# Shaping a minibinder around a loop glutamate

A glutamate sits on a loop of a bacterial MIP18 family-like domain-containing protein, flanked by a proline and an isoleucine. This protein is our target, and two helices of a 68-residue minibinder meet around that charged side chain.

Target sequence: MSNDDDRSVRDFMPEPGGTTDLSAQAGASLPSGEEAADKSKIIEALRTVYDPEIPVNIYDLGLVYRSDIDHRGRVAVEMTLTAPACPVASEMPQWVADAVASVEGVGEVHVCLVWDPPWDQDMMSEDARLELGMF

Starting binder sequence: SPPSPRERLYRFAVAMHRYNRAMWRRAGLSIEAQLERIRFLIYAIFGGYSERDLEDGLRELFAELRRQ

Backbone model:
Amino acid sequence: MSNDDDRSVRDFMPEPGGTTDLSAQAGASLPSGEEAADKSKIIEALRTVYDPEIPVNIYDLGLVYRSDIDHRGRVAVEMTLTAPACPVASEMPQWVADAVASVEGVGEVHVCLVWDPPWDQDMMSEDARLELGMF
Amino acid sequence: SPPSPRERLYRFAVAMHRYNRAMWRRAGLSIEAQLERIRFLIYAIFGGYSERDLEDGLRELFAELRRQ
């Protein structure tokens, strides 16, 4: 009988196939004839979404790996987290989807969590570093 | 003069605790669990710190919180 490491790895791993925590959706088809927003408006919206534990917006933290919009206003965002154990981290993709979907000229929004490459503090903007006092 | 690495870590730990305390308490985190979240945030954000400076800063924060 082992007393040192009797805890199963499965006790701490997410369940296979739990894709709802890995993606979020918002918005609806852009009405015919409406002009799609440009990417700068998507970035502005991303800057309104803050990390729940770090007082910096997710764009300046470097958490957004991809943010694309097409001519129909469909937006795809790939983002990551600073740490997967954050108690509210699973909510962040939906916060992002909702914020982006509220932009005029945005239609359907899809947001996915990705883990590769792992986030690193070098991905933060200079403004984020200054705000956190990293110098 | 600029703050020491130890003082910077303590200041960061205090700021992180202040920013997160309400949310962490609502999520049911004990003070010890909250300090562990701060440790993970320091791991994620700071490069080049020493483990002693980290532990000293967290110990100082814990002592301050118990006085409240």

All structures here are computed, so every effect on binding is a prediction rather than a measurement. Each variant makes substitutions in the running best, which is initially the starting binder.

## Helix 1 and the target's tail

Phe12Arg replaces a helix 1 ring that only grazes target Leu132. With this substitution, the binder is predicted to track the running best closely. Arg12 rests against target Phe135 and hydrogen-bonds to its backbone. Elsewhere, binder Leu29 gains contact with target Pro87, while binder Met16 leaves target Pro55. These changes may cancel out, and the starting design stays.

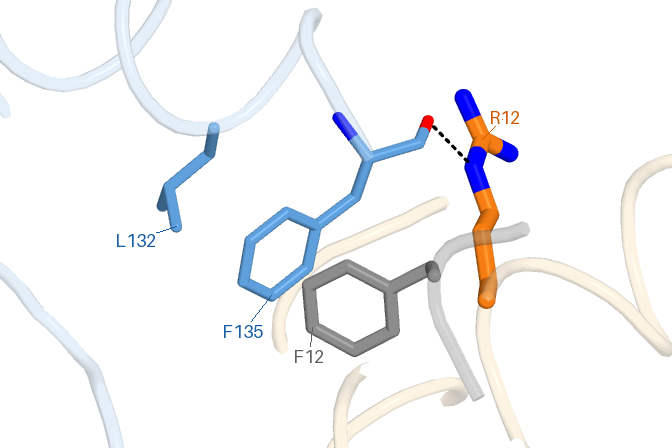
Phe12Arg near target Leu132 and Phe135, with the old side chain gray, the new one orange and target residues blue. Here and below, any dashes link polar atoms that lie close in one sampled model; a bond that most other predictions lack is treated as absent in the text.

## Around target Glu53

Leu41Met+Ala44Ser changes helix 2, where Leu41 lies against the target's loop glutamate, Glu53, and its neighbor Ile54, and Ala44 brushes target Thr82, Trp119 and Gln121. Set against the running best, this variant is a weaker binder in the prediction. It has no reliable bound position, so contacts cannot explain the loss, though both new side chains need more room.

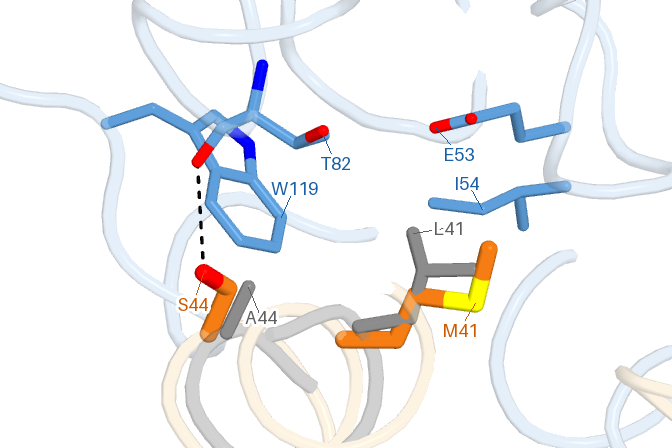
Leu41Met+Ala44Ser with target Glu53, Ile54, Thr82 and Trp119.

Tyr19Gln+Asn20His alters the middle of helix 1. Tyr19 hydrogen-bonds to the backbone of target Asp51 and covers target Glu53, Ile54 and Pro55, while Asn20 bonds to the backbone of that glutamate. The expected result: a far poorer binder than the running best. No convincing complex emerges, perhaps because both backbone bonds are disturbed together.

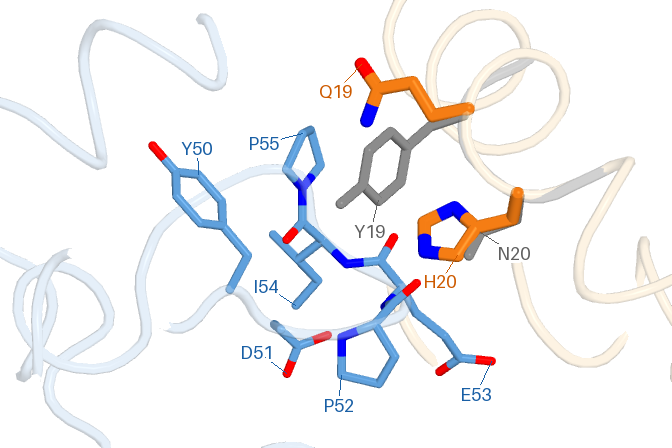
Tyr19Gln+Asn20His overlaid on the earlier pose, beside target Tyr50 through Pro55.

## The rim and center of the site

Arg8Phe changes a helix 1 residue with no consistent target contact. This variant is predicted to be a stronger binder than the running best, and it is carried forward. Phe8 settles against target Gly133, whose lack of a side chain plausibly leaves the backbone accessible to a flat ring. Binder Phe12 now presses on target Leu132 in place of binder Ile45, and binder Met16 loses target Pro55.

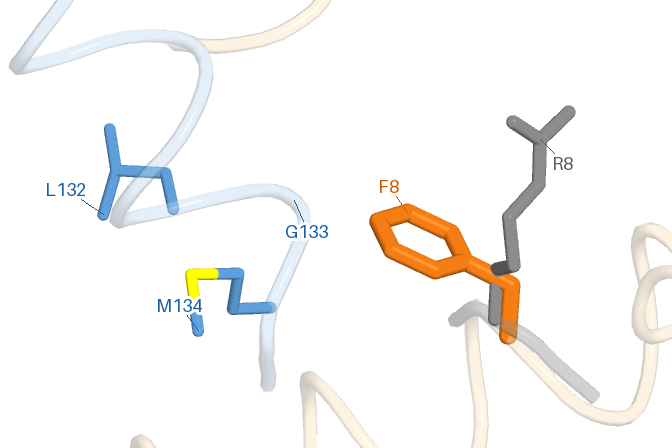
Arg8Phe beside target Leu132, Gly133 and Met134.

Asn20Ser+Phe40Val shrinks the asparagine bonded to target Glu53 and a helix 2 ring resting on target Ala83 and Pro84. When the pair is introduced, modeled binding improves, giving a new running best. Ser20 hydrogen-bonds to the backbones of target Pro52 and Glu53, binder Tyr19 gains contact with that proline, and Val40 only skims target Ala83. The shorter serine may let the loop nestle closer, but either substitution could be responsible.

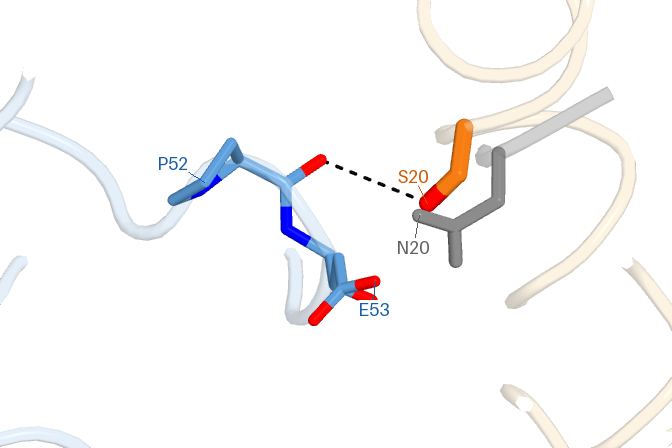
Asn20Ser with target Pro52 and Glu53.

## Along helix 2

Ala44Ser+Gly47Met enlarges two small residues. Ala44 lightly touches target Thr82, Ala83, Trp119 and Gln121, and Gly47, in the loop after helix 2, just reaches the same glutamine. As long as this pair is included, the binder is expected to fall far short of the running best. No dependable pose is found; this corner may have little spare room.

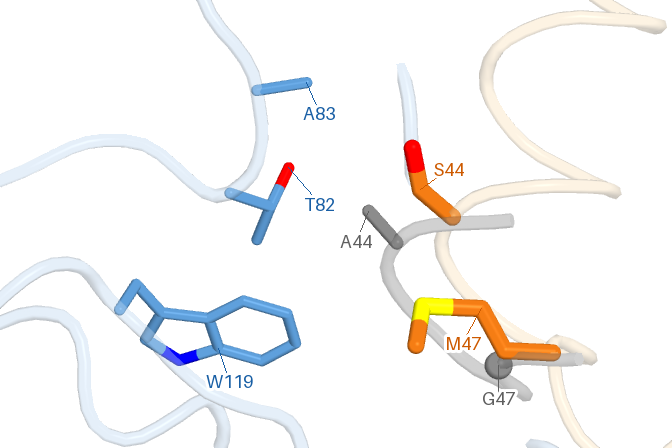
Ala44Ser+Gly47Met overlaid on the earlier pose, near target Thr82, Ala83 and Trp119.

Arg37Gln replaces an arginine that forms a salt bridge with target Glu53 and a hydrogen bond to the backbone of target Pro84. Set against the running best, the variant is computed to be a much weaker binder. Gln37 still hydrogen-bonds to the glutamate, but the salt bridge and backbone bond disappear, and binder Phe8 leaves target Gly133. Arginine's charge and reach probably tie two target loops together as a shorter, neutral amide cannot.

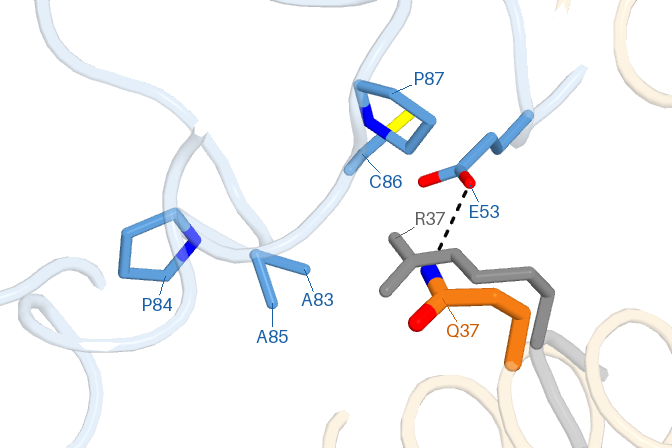
Arg37Gln with target Glu53 and Ala83 through Pro87.

## Facing the backbone of the glutamate loop

Tyr19Arg+Ser20Asn changes the tyrosine bonded to target Asp51 and the serine bonded to target Pro52 and Glu53. The prediction for this pair: likely a poorer binder than the running best. Arg19 touches only target Pro55, Asn20 bonds only to the glutamate, and binder Phe12 loses target Leu132. The sparser hold on the loop may account for the decline.

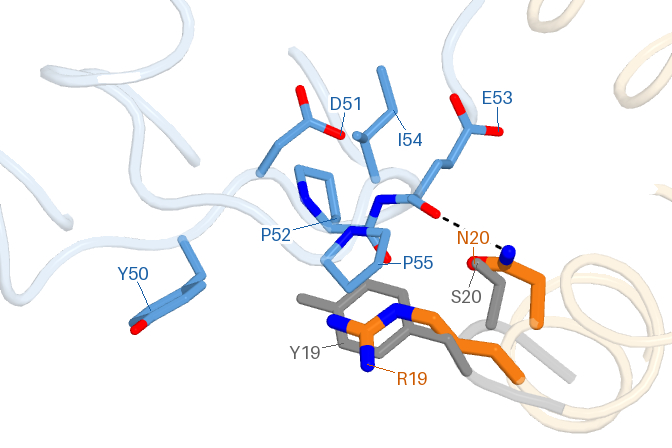
Tyr19Arg+Ser20Asn along target Tyr50 through Pro55.

Tyr19Phe removes just the hydroxyl that bonds to the backbone of target Asp51. This variant is predicted to be a far weaker binder than the running best. The ring still covers target Pro52 through Pro55, but the hydrogen bond is gone. Because the packing survives, this comparison points to the hydroxyl itself as important.

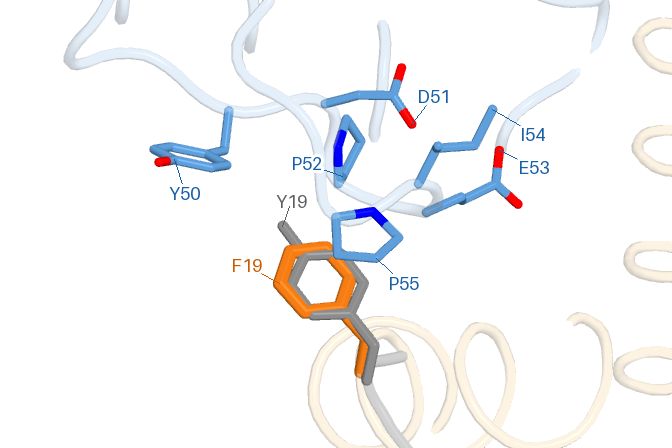
Tyr19Phe along target Tyr50 through Pro55.

Ser20Asn+Leu41His changes the serine bonded to the loop backbone and the leucine lying against target Glu53. When these enter the running best, computed binding is greatly weakened, and the binder has no trustworthy placement. Asn20 occurs in other well-defined complexes, so suspicion falls on a polar ring replacing leucine, although that change is not isolated.

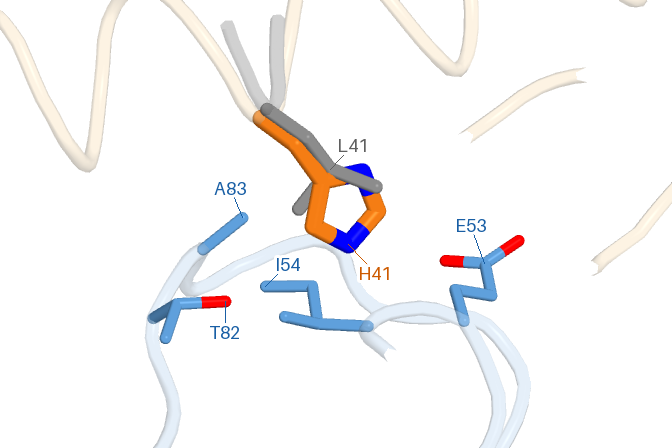
Leu41His with target Glu53, Ile54, Thr82 and Ala83.

## Helix 2 and its adjoining loop

Gly47Leu adds a side chain to the loop glycine that grazes target Gln121. With it included, the binder is expected to underperform the running best by a wide margin. The complex is poorly defined, as it is in the Gly47Met pair. Glycine allows backbone angles that other residues resist, so this turn may need its flexibility or simply its small size.

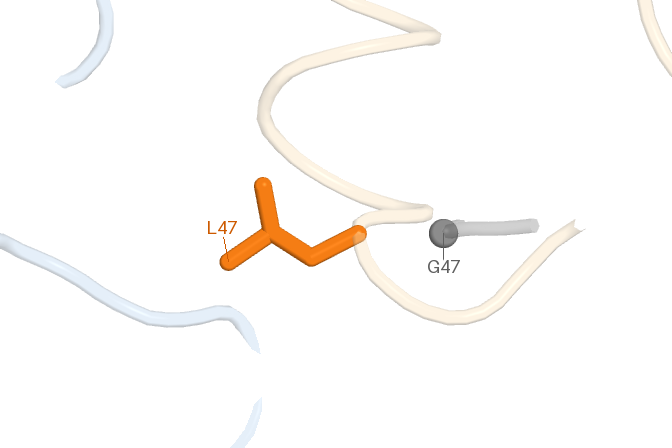
Gly47Leu, with no target residue near enough to draw.

Tyr19Phe+Phe46Tyr removes the hydroxyl bonded to target Asp51 and adds one to a helix 2 ring that brushes target Gln121. Compared with the running best, this is a much weaker binder in the model, with no settled pose. Tyr19Phe alone could explain the loss, so we learn only that Phe46Tyr does not rescue it.

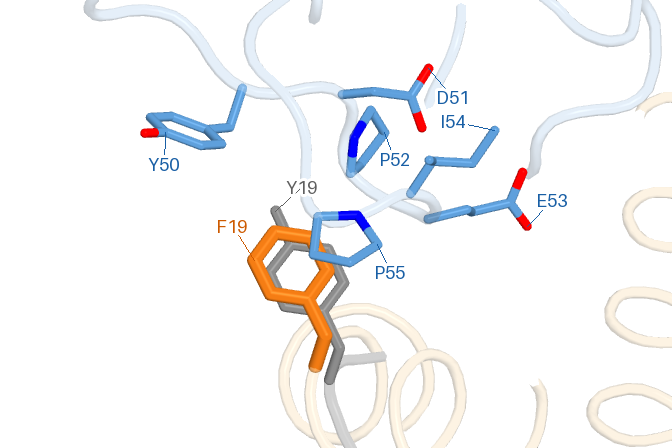
Tyr19Phe beside target Tyr50 through Pro55.

Leu41Asp+Ile45Leu changes the residues resting on target Glu53 and Ile54, respectively. The predicted outcome: a far poorer binder than the running best. There is no reliable complex to inspect, but an aspartate beside the target's glutamate would plausibly trade nonpolar packing for charge repulsion.

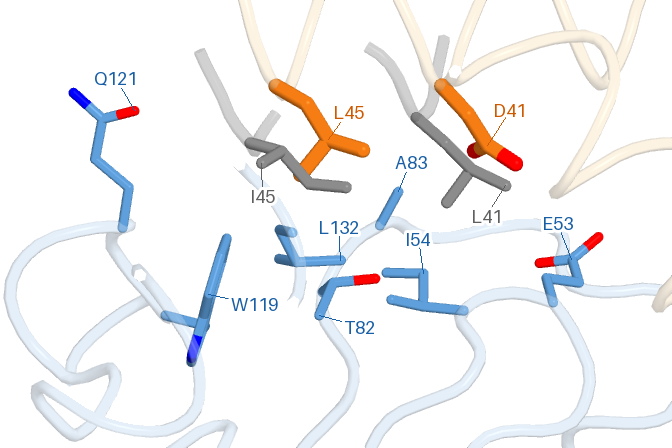
Leu41Asp+Ile45Leu overlaid on the earlier pose, with target residues including Glu53, Ile54 and Trp119.

## The tail-facing edge and helix 3

Phe12Arg+Leu61Ala replaces a ring now lying against target Leu132 and Phe135, along with a helix 3 leucine that has no lasting target contact. The variant is predicted to be a stronger binder than the running best and takes its place. Arg12 only skims target Leu132, and Ala61 makes no steady contact. Binder Phe46 gains target Met134, while binder Ala15 loses target Phe135.

These contacts do not readily explain the gain. Phe12Arg alone is neutral in the starting design, so an indirect effect of Leu61Ala is possible, but the surrounding sequence has also changed.

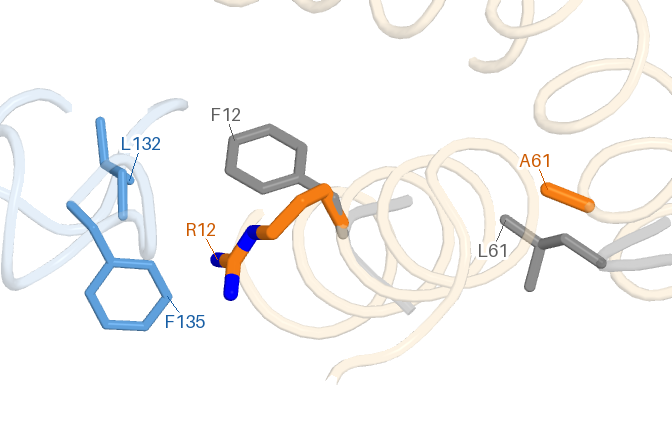
Phe12Arg+Leu61Ala, with target Leu132 and Phe135.

Phe8Tyr adds a hydroxyl to the ring on target Gly133. When it is introduced into the running best, predicted binding drops sharply. No clear pose remains, and one possibility is that the hydroxyl finds neither room nor a partner against the target's tail.

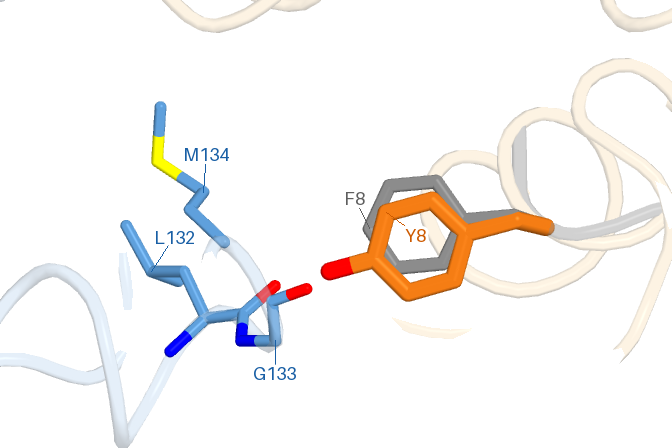
Phe8Tyr overlaid on the earlier pose, beside target Leu132, Gly133 and Met134.

## Between the target's Glu53 and Pro87 loops

Tyr19Arg+Met23Phe replaces the tyrosine bonded to target Asp51 and a helix 1 methionine touching target Pro52 and Val88. As long as both are included, the binder is expected to trail far behind the running best. Yet Arg19 keeps tyrosine's contacts, and Phe23 adds target Pro87, Glu91 and Trp95. Binder Ser20 does lose its bond to the backbone of target Glu53, suggesting that extra contact cannot make up for a disturbed fit.

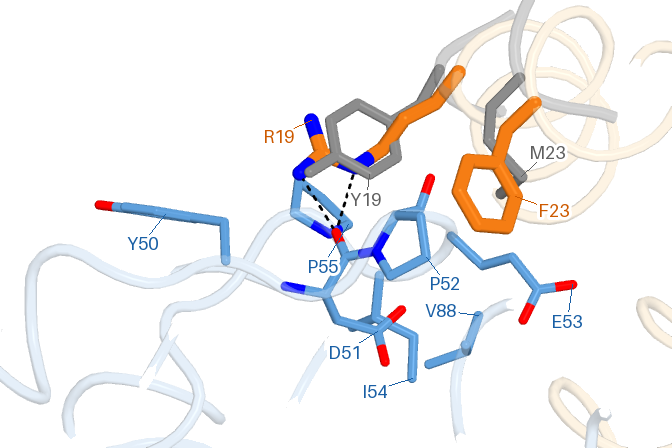
Tyr19Arg+Met23Phe with target Tyr50 through Pro55 and Val88.

Ser20Met+Arg37Ile puts nonpolar side chains in place of the serine bonded to the backbone of target Glu53 and the arginine paired with its charge. Set against the running best, the variant is modeled as a much weaker binder. Its placement is uncertain, probably because neither new side chain can supply those polar interactions.

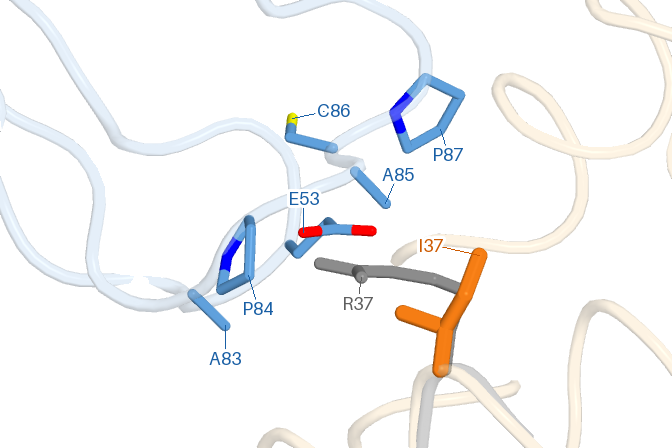
Arg37Ile overlaid on the earlier pose, near target Glu53 and Ala83 through Pro87.

Tyr19Arg+Leu29Tyr changes the tyrosine spanning target Asp51 through Pro55 and a loop leucine resting on target Pro87. The computed verdict: likely a poorer binder than the running best. Arg19 retains tyrosine's contacts and Tyr29 adds target Val88, but binder Ser20 loses its bond to target Glu53, and binder Trp24 no longer packs against that residue. A flexible arginine may reach the same partners without reproducing the fit of a rigid ring.

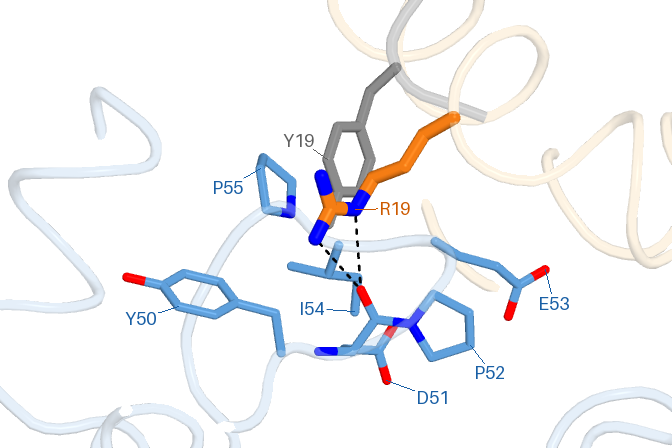
Tyr19Arg beside target Tyr50 through Pro55.

## Nonpolar contacts at target Gly133 and Ile54

Phe8Thr+Ile45Trp shrinks the residue on target Gly133 and enlarges the one on target Ile54. This variant is predicted to be a far weaker binder than the running best, and it yields no credible pose. Loss of the ring at position 8, crowding at position 45, or both could be responsible.

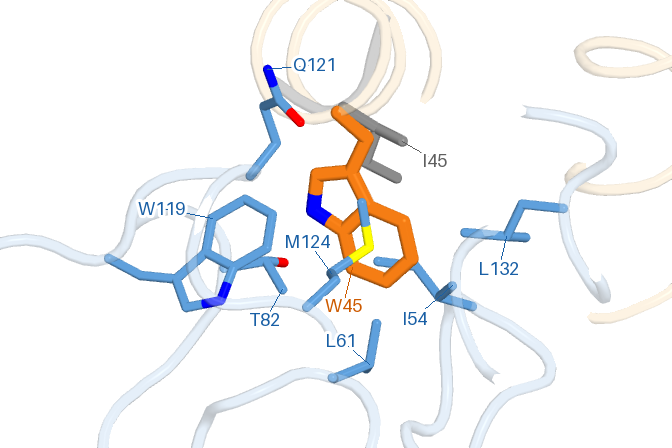
Ile45Trp overlaid on the earlier pose, with target residues including Ile54, Trp119, Met124 and Leu132.

## The whole interface

The overall best design carries Arg8Phe+Phe12Arg+Asn20Ser+Phe40Val+Leu61Ala. It is predicted to bind far better than the start, and its interface is modeled with confidence.

Final binder sequence: SPPSPREFLYRRAVAMHRYSRAMWRRAGLSIEAQLERIRVLIYAIFGGYSERDLEDGLREAFAELRRQ

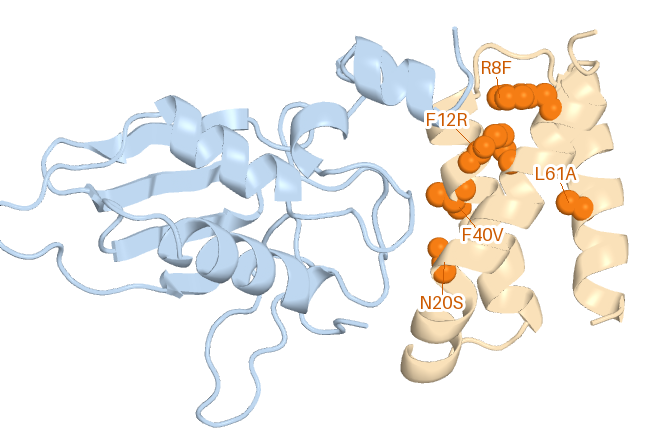
The final complex, with the target pale blue, the binder pale orange and side chains that differ from the start as orange spheres.

The predictions favor a binder that surrounds target Glu53 and hydrogen-bonds to the backbone of its loop. On the binder, that means a long, positive Arg37 for the salt bridge, Trp24 as another hydrogen-bond donor, and nonpolar Leu41 alongside. Tyr19 supplies both a ring and a hydroxyl, and small, polar Ser20 is favored in combination with Val40.

Around this center, the models favor nonpolar packing: binder Phe8 on target Gly133, Met23 on target Pro52 and Val88, Leu29 on target Pro87, Ile45 on target Ile54, and Phe46 on target Met134.

Single substitutions in the binder argue against losing the Tyr19 hydroxyl, neutralizing Arg37, adding a hydroxyl to Phe8 or putting bulk at Gly47. Paired substitutions warn, less directly, against arginine at position 19, polar residues at 41, serine at 44 and tryptophan at 45. In these predictions, preserving the polar contacts at the glutamate loop appears to matter more than touching additional target residues.